# Antibody Fv design review: ORF060

The target is ORF060 from Bacilli: MDTNKLKSKLVYNKIDPSTLLDSLKEKGINISKSSYYKRMRGEVEFSLSEIRSIADILELTPEEIMDIFFN

The starting Fv, numbered sequentially along each chain: VH: QVQLQQSGPGLVKPSQTLSLTCAISGDSITSKGSWWNWIRQSPSRGLEWLGRISYFKRRGNDYALSVKSRITINPDTSKNQFSLQLNSVTPEDTAVYYCARESVSYRWAIDIWGQGTLVTVSS VL: DIQMTQSPSSLSASVGDRVTITCRASQTVIKLLAWYQQKPGKAPKLLIYAAKKLQSGVPSRFSGSGSGTDFTLTISSLQPEDFATYYCQQLIDIFTFGQGTKVEIK

In silico complex, binder last:
């Protein structure tokens, strides 16, 4: 995962981690803050459902999805 | 034009292994942004997703919980094909089986389906 | 699992009718929803992805709408080739399909 590119998308959209996690929770995806930071450190991979929901929230293009999550 | 061509036996005895192959033309099994799926359809269960793979990996194989203990999906990059193996079949596994391409370009919708193979599980 | 429930299970309509099919998810699927058309003896065909985006080559009389848990497929003026079974599918987690809606000639 390209963590820096994901962070850049979050910053560009003015979305902090708690806002992202709240949006994911609204979509039925529950990730604690500690679990989120494990994913951002590369210790745990995002699941497909998590990736798809993040892609929807951030309106990622197919290229961005592949560059961020499937490099 | 991308096409998926299925092959395999249409009759399988109970307790044996169901085995199907999907040949890909007009695209590569190693294509980034594609997941290769097996889906089946029966009157009792309708359309039922069985599992997916991708060659670019990281996500590995995902299998439906209902078949996870019995299913294997394998790529064959030299033949540009992927296969389905379903062990220990029962008459409940009687269905039309489809291979299918899932594409990130269509937000992971299934944009290409194989022709379908009726597999009957019977003595 | 996210359950997908279609309504109605079948309907009868005449050529030129406006047809509406609904799909309800047991929990939100955001915009990750697809619609498929299937004719007897044939594989399903993708009509709509991302809830409302038309697949290439699909006539503009087909449209999709909806948000969260409730989605609609509309055929604005039914044509003879549109008599088929229609399925919705959610794509947020493990894939699940609606039970189908059969559109028959009146």
């Amino acid at each position: 995962m390209d963590t820096n590119k994901l962070k850049s998308k979050l910053v560009y959209n003015k979305i902090d981690p708690s806002t992202l996690l709240d949006s994911l929770k609204e979509k039925g995806i529950n990730i604690s803050k500690s679990s989120y930071y494990k994913r951002m450190r590369g210790e745990v991979e995002f699941s497909l459902s998590e990736i798809r929901s993040i892609a929807d929230i951030l309106e990622l293009t197919p290229e961005e999805i592949m560059d961020i999550f499937f490099n | 034009q991308v096409q998926l061509q299925q092959s395999g036996p249409g009759l399988v005895k109970p307790s044996q292994t169901l085995s199907l192959t999907c040949a890909i033309s007009g695209d590569s099994i190693t294509s980034k942004g594609s997941w290769w799926n097996w889906i089946r359809q029966s009157p009792s269960r309708g359309l039922e997703w069985l599992g997916r793979i991708s060659y670019f990996k990281r996500r590995g194989n995902d299998y439906a919980l209902s078949v996870k203990s019995r299913i294997t999906i394998n790529p064959d990059t030299s033949k540009n094909q992927f296969s389905l193996q379903l062990n220990s079949v029962t008459p409940e596994d009687t269905a039309v089986y489809y291979c299918a391409r899932e594409s990130v370009s269509y937000r992971w919708a299934i944009d290409i389906w194989g022709q379908g193979t009726l597999v009957t599980v019977s003595s | 699992d996210i359950q997908m429930t279609q309504s109605p299970s079948s309907l009868s309509a005449s050529v030129g009718d406006r047809v509406t099919i609904t799909c309800r998810a047991s929990q939100t699927v955001i915009k990750l929803l697809a619609w498929y058309q299937q004719k007897p003896g044939k594989a399903p065909k993708l009509l709509i992805y991302a809830a409302k985006k038309l697949q290439s080559g699909v006539p503009s009389r087909f449209s999709g709408s909806g948000s969260g848990t409730d989605f609609t497929l509309t055929i604005s003026s039914l044509q003879p080739e549109d008599f088929a079974t229609y399925y919705c599918q959610q794509l947020i987690d493990i894939f699940t399909f609606g039970q189908g809606t059969k559109v028959e000639i009146k």

All structures and outcomes here are computed predictions, and none rests on a measured affinity.

## Design 1: VL K31Y

My read on VL K31Y is a large predicted loss in affinity. VL K31 forms a salt bridge with target D56, whereas the mutant cannot be placed reliably on the target. A bulky, neutral ring may suit this acidic spot less well than a flexible cation. The starting Fv remains the running best.

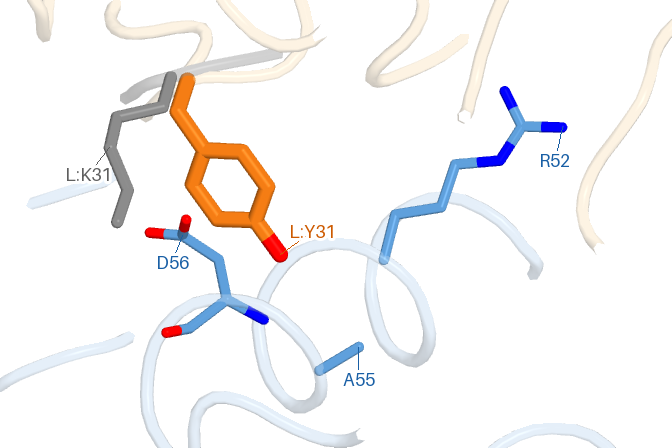
VL K31Y overlaid on the earlier pose, with the old side chain gray, the new one orange, and target R52, A55 and D56 blue. Dashes in these pictures mark polar contacts in a single prediction; a bond that most other predictions lack is treated as absent in the text.

## Design 2: VH K32M/W35Y/R107I

If VH K32M/W35Y/R107I is tested, it is expected to come out far behind the running best. Beforehand, VH K32 grazes target M66, VH W35 rests against target F70, and VH R107 hydrogen-bonds to the target L60 backbone. No dependable binding mode emerges afterward. Tyrosine offers less surface and isoleucine's side chain cannot hydrogen-bond, but neither effect is isolated.

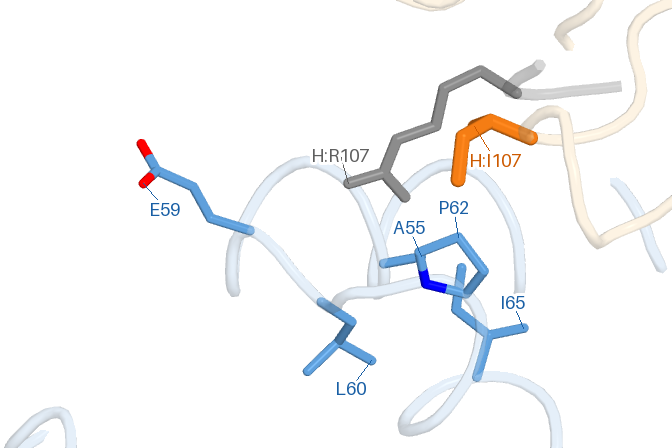
VH R107I near target L60, P62 and I65.

## Design 3: VH V104M/R107F/W108D

In the VH V104M/R107F/W108D variant, predicted binding is much weaker than in the running best. VH V104 originally covers target P62, I65 and M66, while VH W108 lies against target R52 and I65. The mutant's placement is uncertain. Putting a carboxylate beside this nonpolar patch is plausibly costly, although the longer methionine or phenylalanine's inability to hydrogen-bond to target L60 could also contribute.

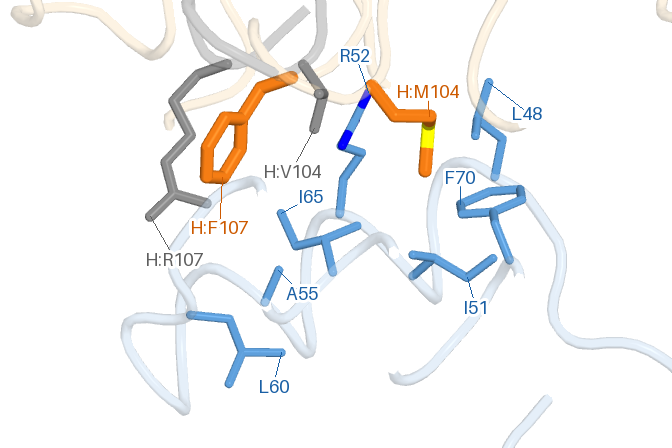
VH V104M/R107F with target R52, L60, I65 and F70.

## Design 4: VH W35Y/R52Q with VL T28I

VH W35Y/R52Q with VL T28I is predicted to make a much looser binder. The original side chains contact target F70, L48 and K27, respectively. Glutamine should ease the repulsion between VH R52 and target R52, yet no convincing complex forms, so the cause stays unresolved.

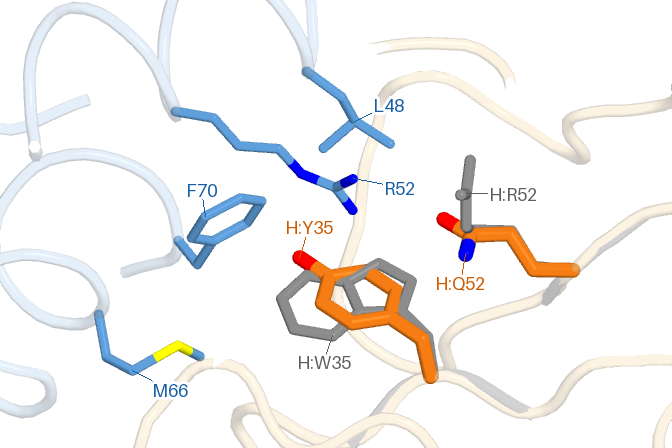
VH W35Y/R52Q overlaid on the earlier pose near target L48, R52 and F70.

## Design 5: VH F56Y

The VH F56Y form is predicted to grip the target far less tightly. VH F56 sits against target M66 and F70, and the tyrosine version finds no reliable fit. Only a hydroxyl is added, which suggests that this hydrophobic site cannot accommodate its polarity or its extra length.

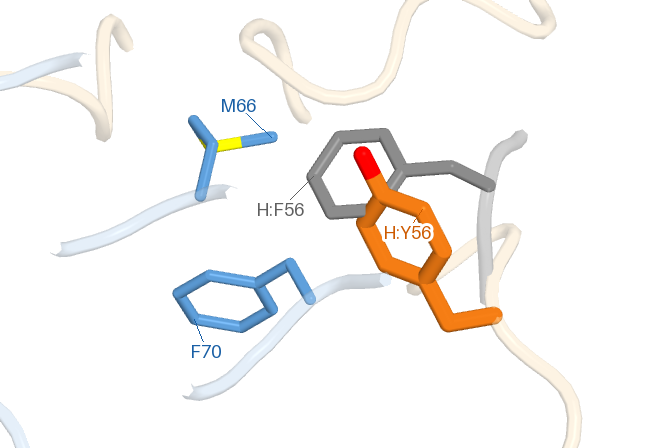
VH F56Y beside target M66 and F70.

## Design 6: VH S105I with VL T28D/F95Q

I read VH S105I with VL T28D/F95Q as a steep drop in predicted affinity. In the running best, VH S105 skims target P62, VL T28 contacts target K27, and VL F95 leans on target R52. The new contacts cannot be assigned. Losing the aromatic ring is one possible cause, alongside the added bulk and charge.

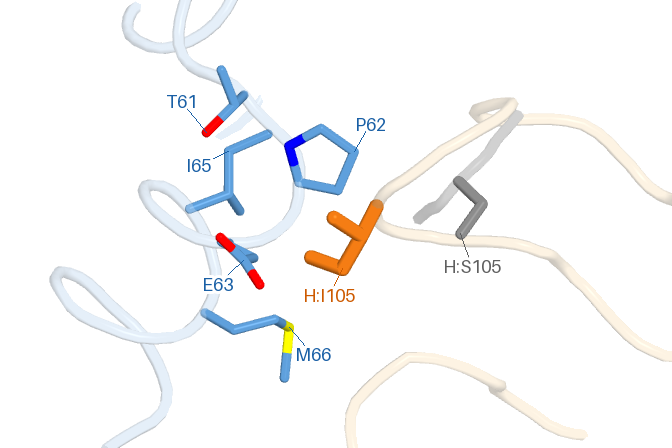
VH S105I overlaid on the earlier pose near target P62, I65 and M66.

## Design 7: VH K32L

If VH K32L is tested, it is expected to finish ahead of the running best. Lysine only brushes target M66, while leucine packs against it, plausibly because a nonpolar side chain better matches methionine. The gain comes despite losing the salt bridge between VL K31 and target D56. This mutation is carried forward.

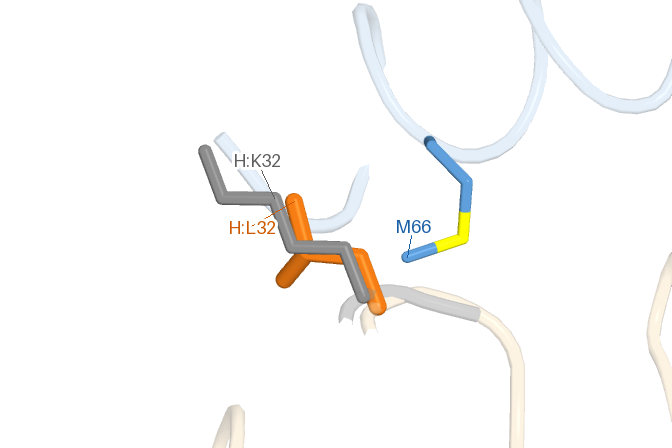
VH K32L beside target M66.

## Design 8: VL I30L

In the VL I30L variant, modelled binding is much stronger than in the running best. Leucine keeps isoleucine's contacts with target K27 and D56 and adds target S53. Nearby, VL T28 reaches target I29 and VL K31 regains its salt bridge. Moving the side chain's branch outward may let the whole loop settle more closely. This becomes the running best.

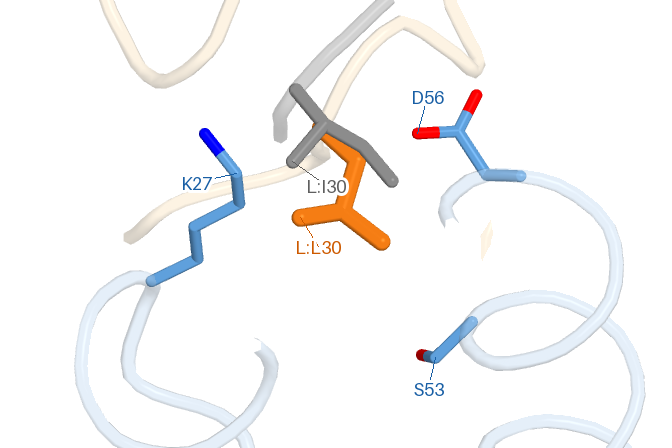
VL I30L with target K27, S53 and D56.

## Design 9: VL F95Y

VL F95Y is expected to make a far looser binder than the running best. VL F95 now has only glancing contact with target R52, yet the mutant has no trustworthy placement. That light contact does not explain the loss, though the hydroxyl might disturb packing around CDR-L3.

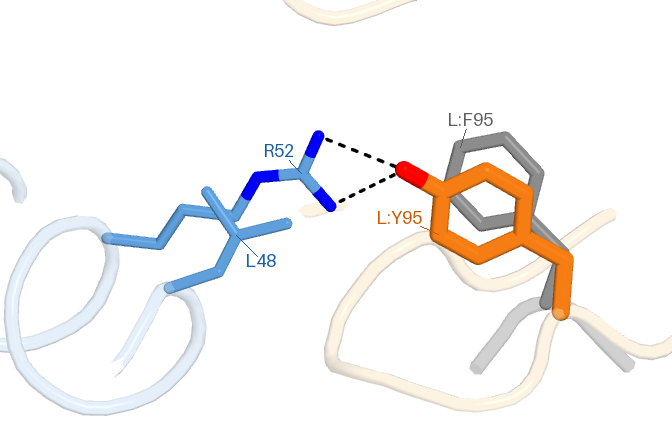
VL F95Y near target L48 and R52.

## Design 10: VH S54W with VL K31R/L91V

The form carrying VH S54W with VL K31R/L91V is predicted to grip the target more tightly. VH W54 reaches target L48, where serine has no lasting contact. VL R31 keeps the salt bridge to target D56, hydrogen-bonds to its backbone and adds a bridge to target E59, as arginine's broad charged group allows. VL V91 preserves a backbone hydrogen bond to target R52.

Elsewhere, VH W108 gains target A55, while VH R59 loses target E45 and L48. No single mutation can take the credit, and all three are carried forward.

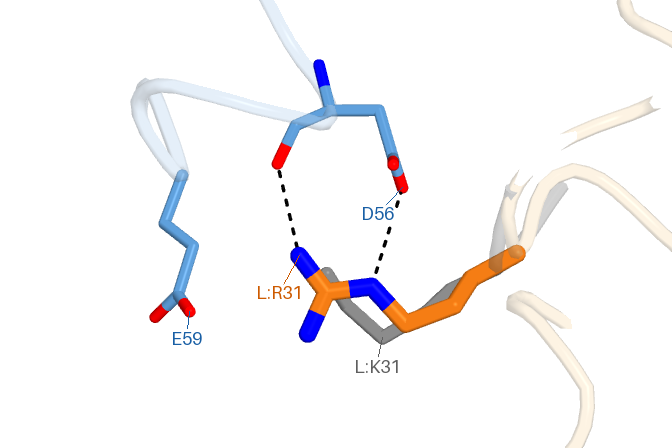
VL K31R with target D56 and E59.

## Design 11: VL L30T

My read on VL L30T is a loss in predicted affinity. Threonine adds a hydrogen bond to target D56 but gives up target I29 and S53. VL T28 also loses its hydrogen bond to the target K27 backbone and its packing against target G28 and I29. Leucine's shape and reach seem worth more than the new polar contact.

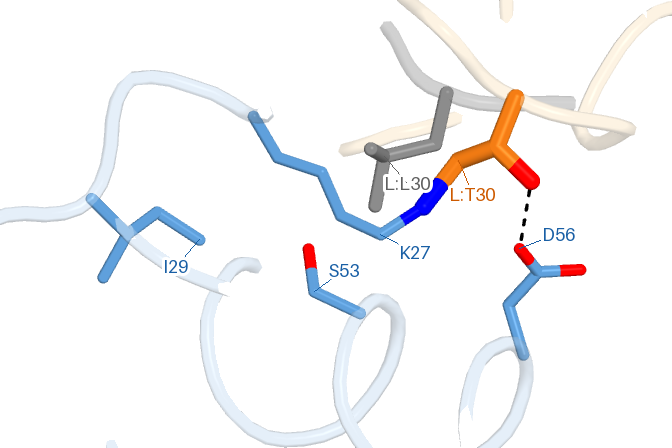
VL L30T with target K27, I29, S53 and D56.

## Design 12: VH R107Y

If VH R107Y is tested, it is expected to come out about level with the running best. Tyrosine keeps the hydrogen bond to the target L60 backbone and adds packing against target P62 and I65, without a net benefit. Positive charge appears dispensable here, but the running best retains arginine.

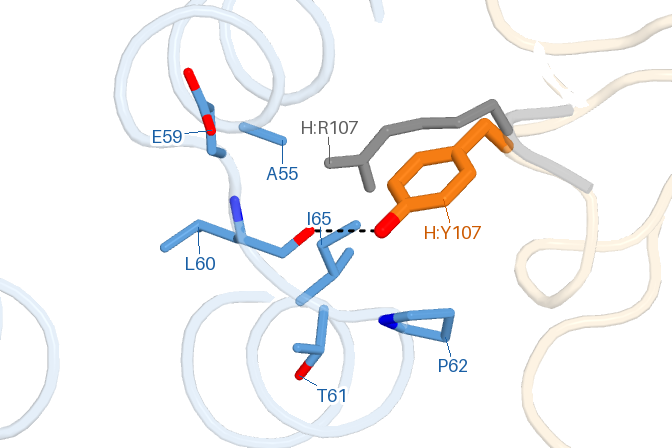
VH R107Y with target L60, P62 and I65.

## Design 13: VH K57R

In the VH K57R variant, computed binding is about as strong as in the running best. Both side chains lie against target F70 and N71, so either long cation seems adequate. The mutation is not kept.

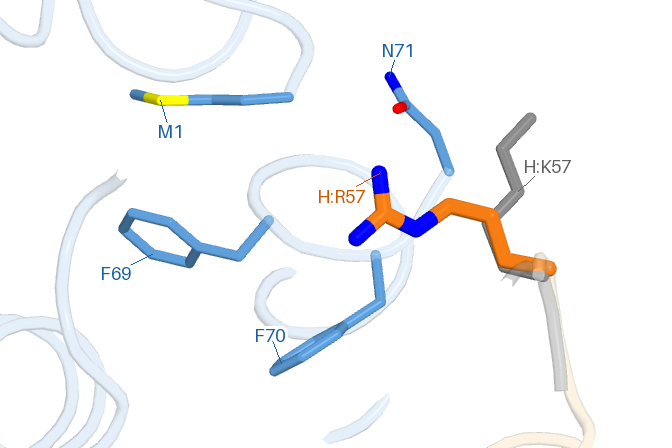
VH K57R near target F70 and N71.

## Design 14: VL I92S

VL I92S is predicted to leave binding neither appreciably tighter nor looser. Isoleucine only skirts the target, and serine keeps faint contact with target S49 and R52. VL Q27 takes over the hydrogen bond to the target K27 backbone from VL T28, which also loses target G28 and I29. The isoleucine apparently contributes little, though it stays in the running best.

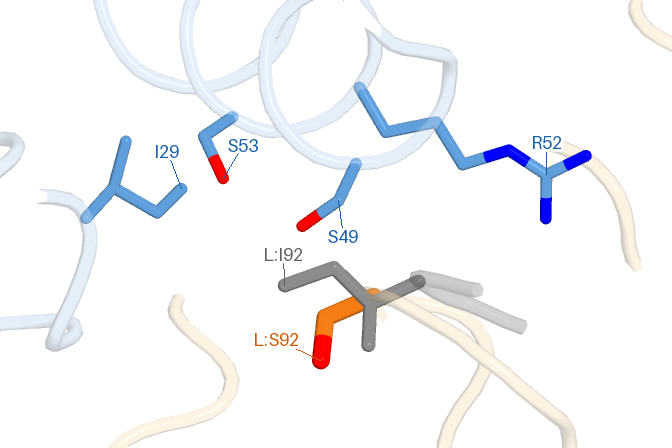
VL I92S near target S49, R52 and S53.

## Design 15: VH G33N/R107G with VL F95L

The form carrying VH G33N/R107G with VL F95L has a much weaker predicted grip. VH G107 loses the hydrogen bond to target L60, and VH W108 loses target A55. VH N33 and VL L95 just graze target M66 and R52, respectively, like their predecessors. Glycine may loosen CDR-H3, but the other mutations could also alter loop shape.

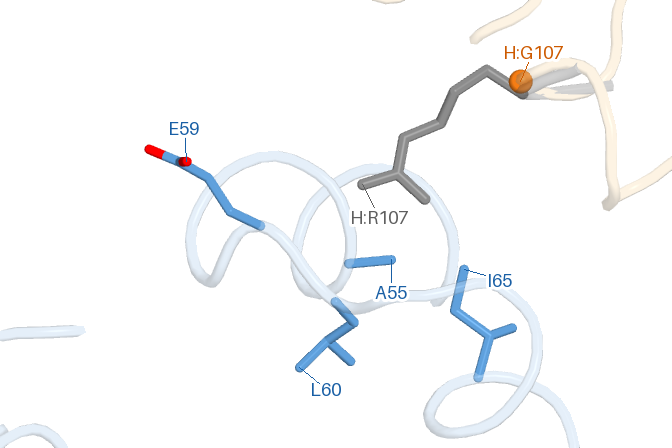
VH R107G near target A55, L60 and I65.

## Design 16: VL L32D

I read VL L32D as a large loss in predicted affinity. Leucine packs against target R52 and D56, whereas aspartate gives up that packing and brings a like charge close to target D56. Repulsion is a likely contributor. VL T28 also loses its hydrogen bond and some packing, and a new salt bridge from VH R107 to target D56 does not compensate.

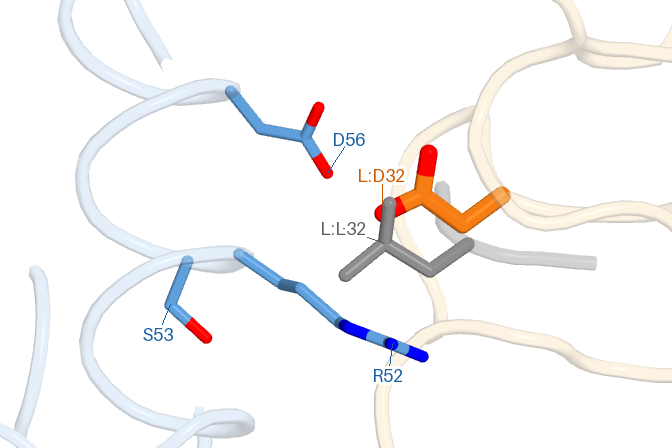
VL L32D with target R52, S53 and D56.

## Design 17: VL L30I/R31K/V91L

If VL L30I/R31K/V91L is tested, it is expected to fall far behind the running best. These mutations restore the starting VL. VL I30 loses target I29 and D56, VL K31 keeps only the salt bridge to target D56, and VL L91 retains its backbone hydrogen bond. Despite some new contacts elsewhere, VH W54 and W108 lose target L48 and A55, respectively, suggesting that these VL residues also influence how VH sits.

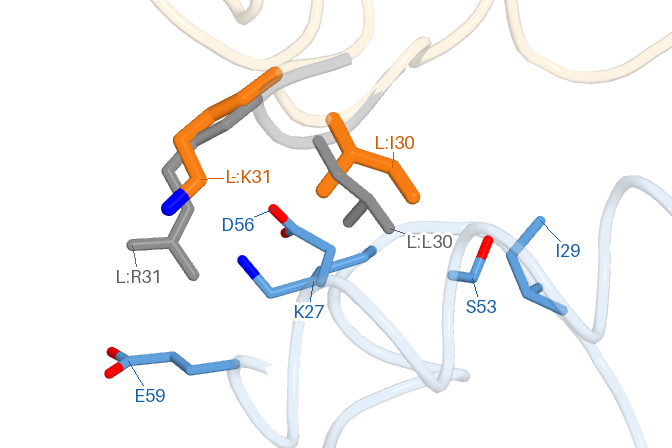
VL L30I/R31K with target K27, I29, S53, D56 and E59.

## The final Fv

Design 10 is the overall best, combining VH K32L/S54W with VL I30L/K31R/L91V. Its interface is confidently modelled, and its predicted binding is far better than that of the start.

Its sequence is: VH: QVQLQQSGPGLVKPSQTLSLTCAISGDSITSLGSWWNWIRQSPSRGLEWLGRIWYFKRRGNDYALSVKSRITINPDTSKNQFSLQLNSVTPEDTAVYYCARESVSYRWAIDIWGQGTLVTVSS VL: DIQMTQSPSSLSASVGDRVTITCRASQTVLRLLAWYQQKPGKAPKLLIYAAKKLQSGVPSRFSGSGSGTDFTLTISSLQPEDFATYYCQQVIDIFTFGQGTKVEIK

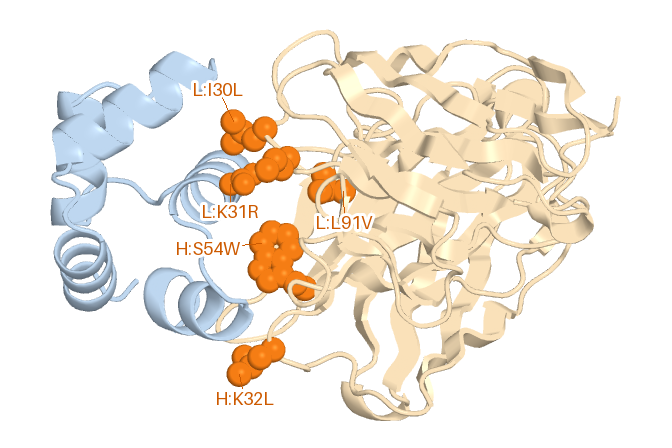
The final complex, with the target pale blue, the binder pale orange and side chains that differ from the start as orange spheres.

## What the predictions favor against ORF060

On the target's hydrophobic surface, the predictions favor nonpolar partners: VH L32 against target M66, and VH F56 against target M66 and F70. VH W35, W54, V104 and W108 extend this packing, although none is varied alone.

Around target D56, they favor leucines at VL 30 and 32 and a cation at VL 31, where arginine also reaches target E59. Target R52 is held by a salt bridge from VH E102 and by the backbone of VL V91. VH 107 accepts arginine or tyrosine, both of which hydrogen-bond to target L60.

The predictions argue against tyrosine at VH 56, VL 31 or VL 95, against the beta-branched isoleucine and threonine at VL 30, and against an acidic side chain at VL 32.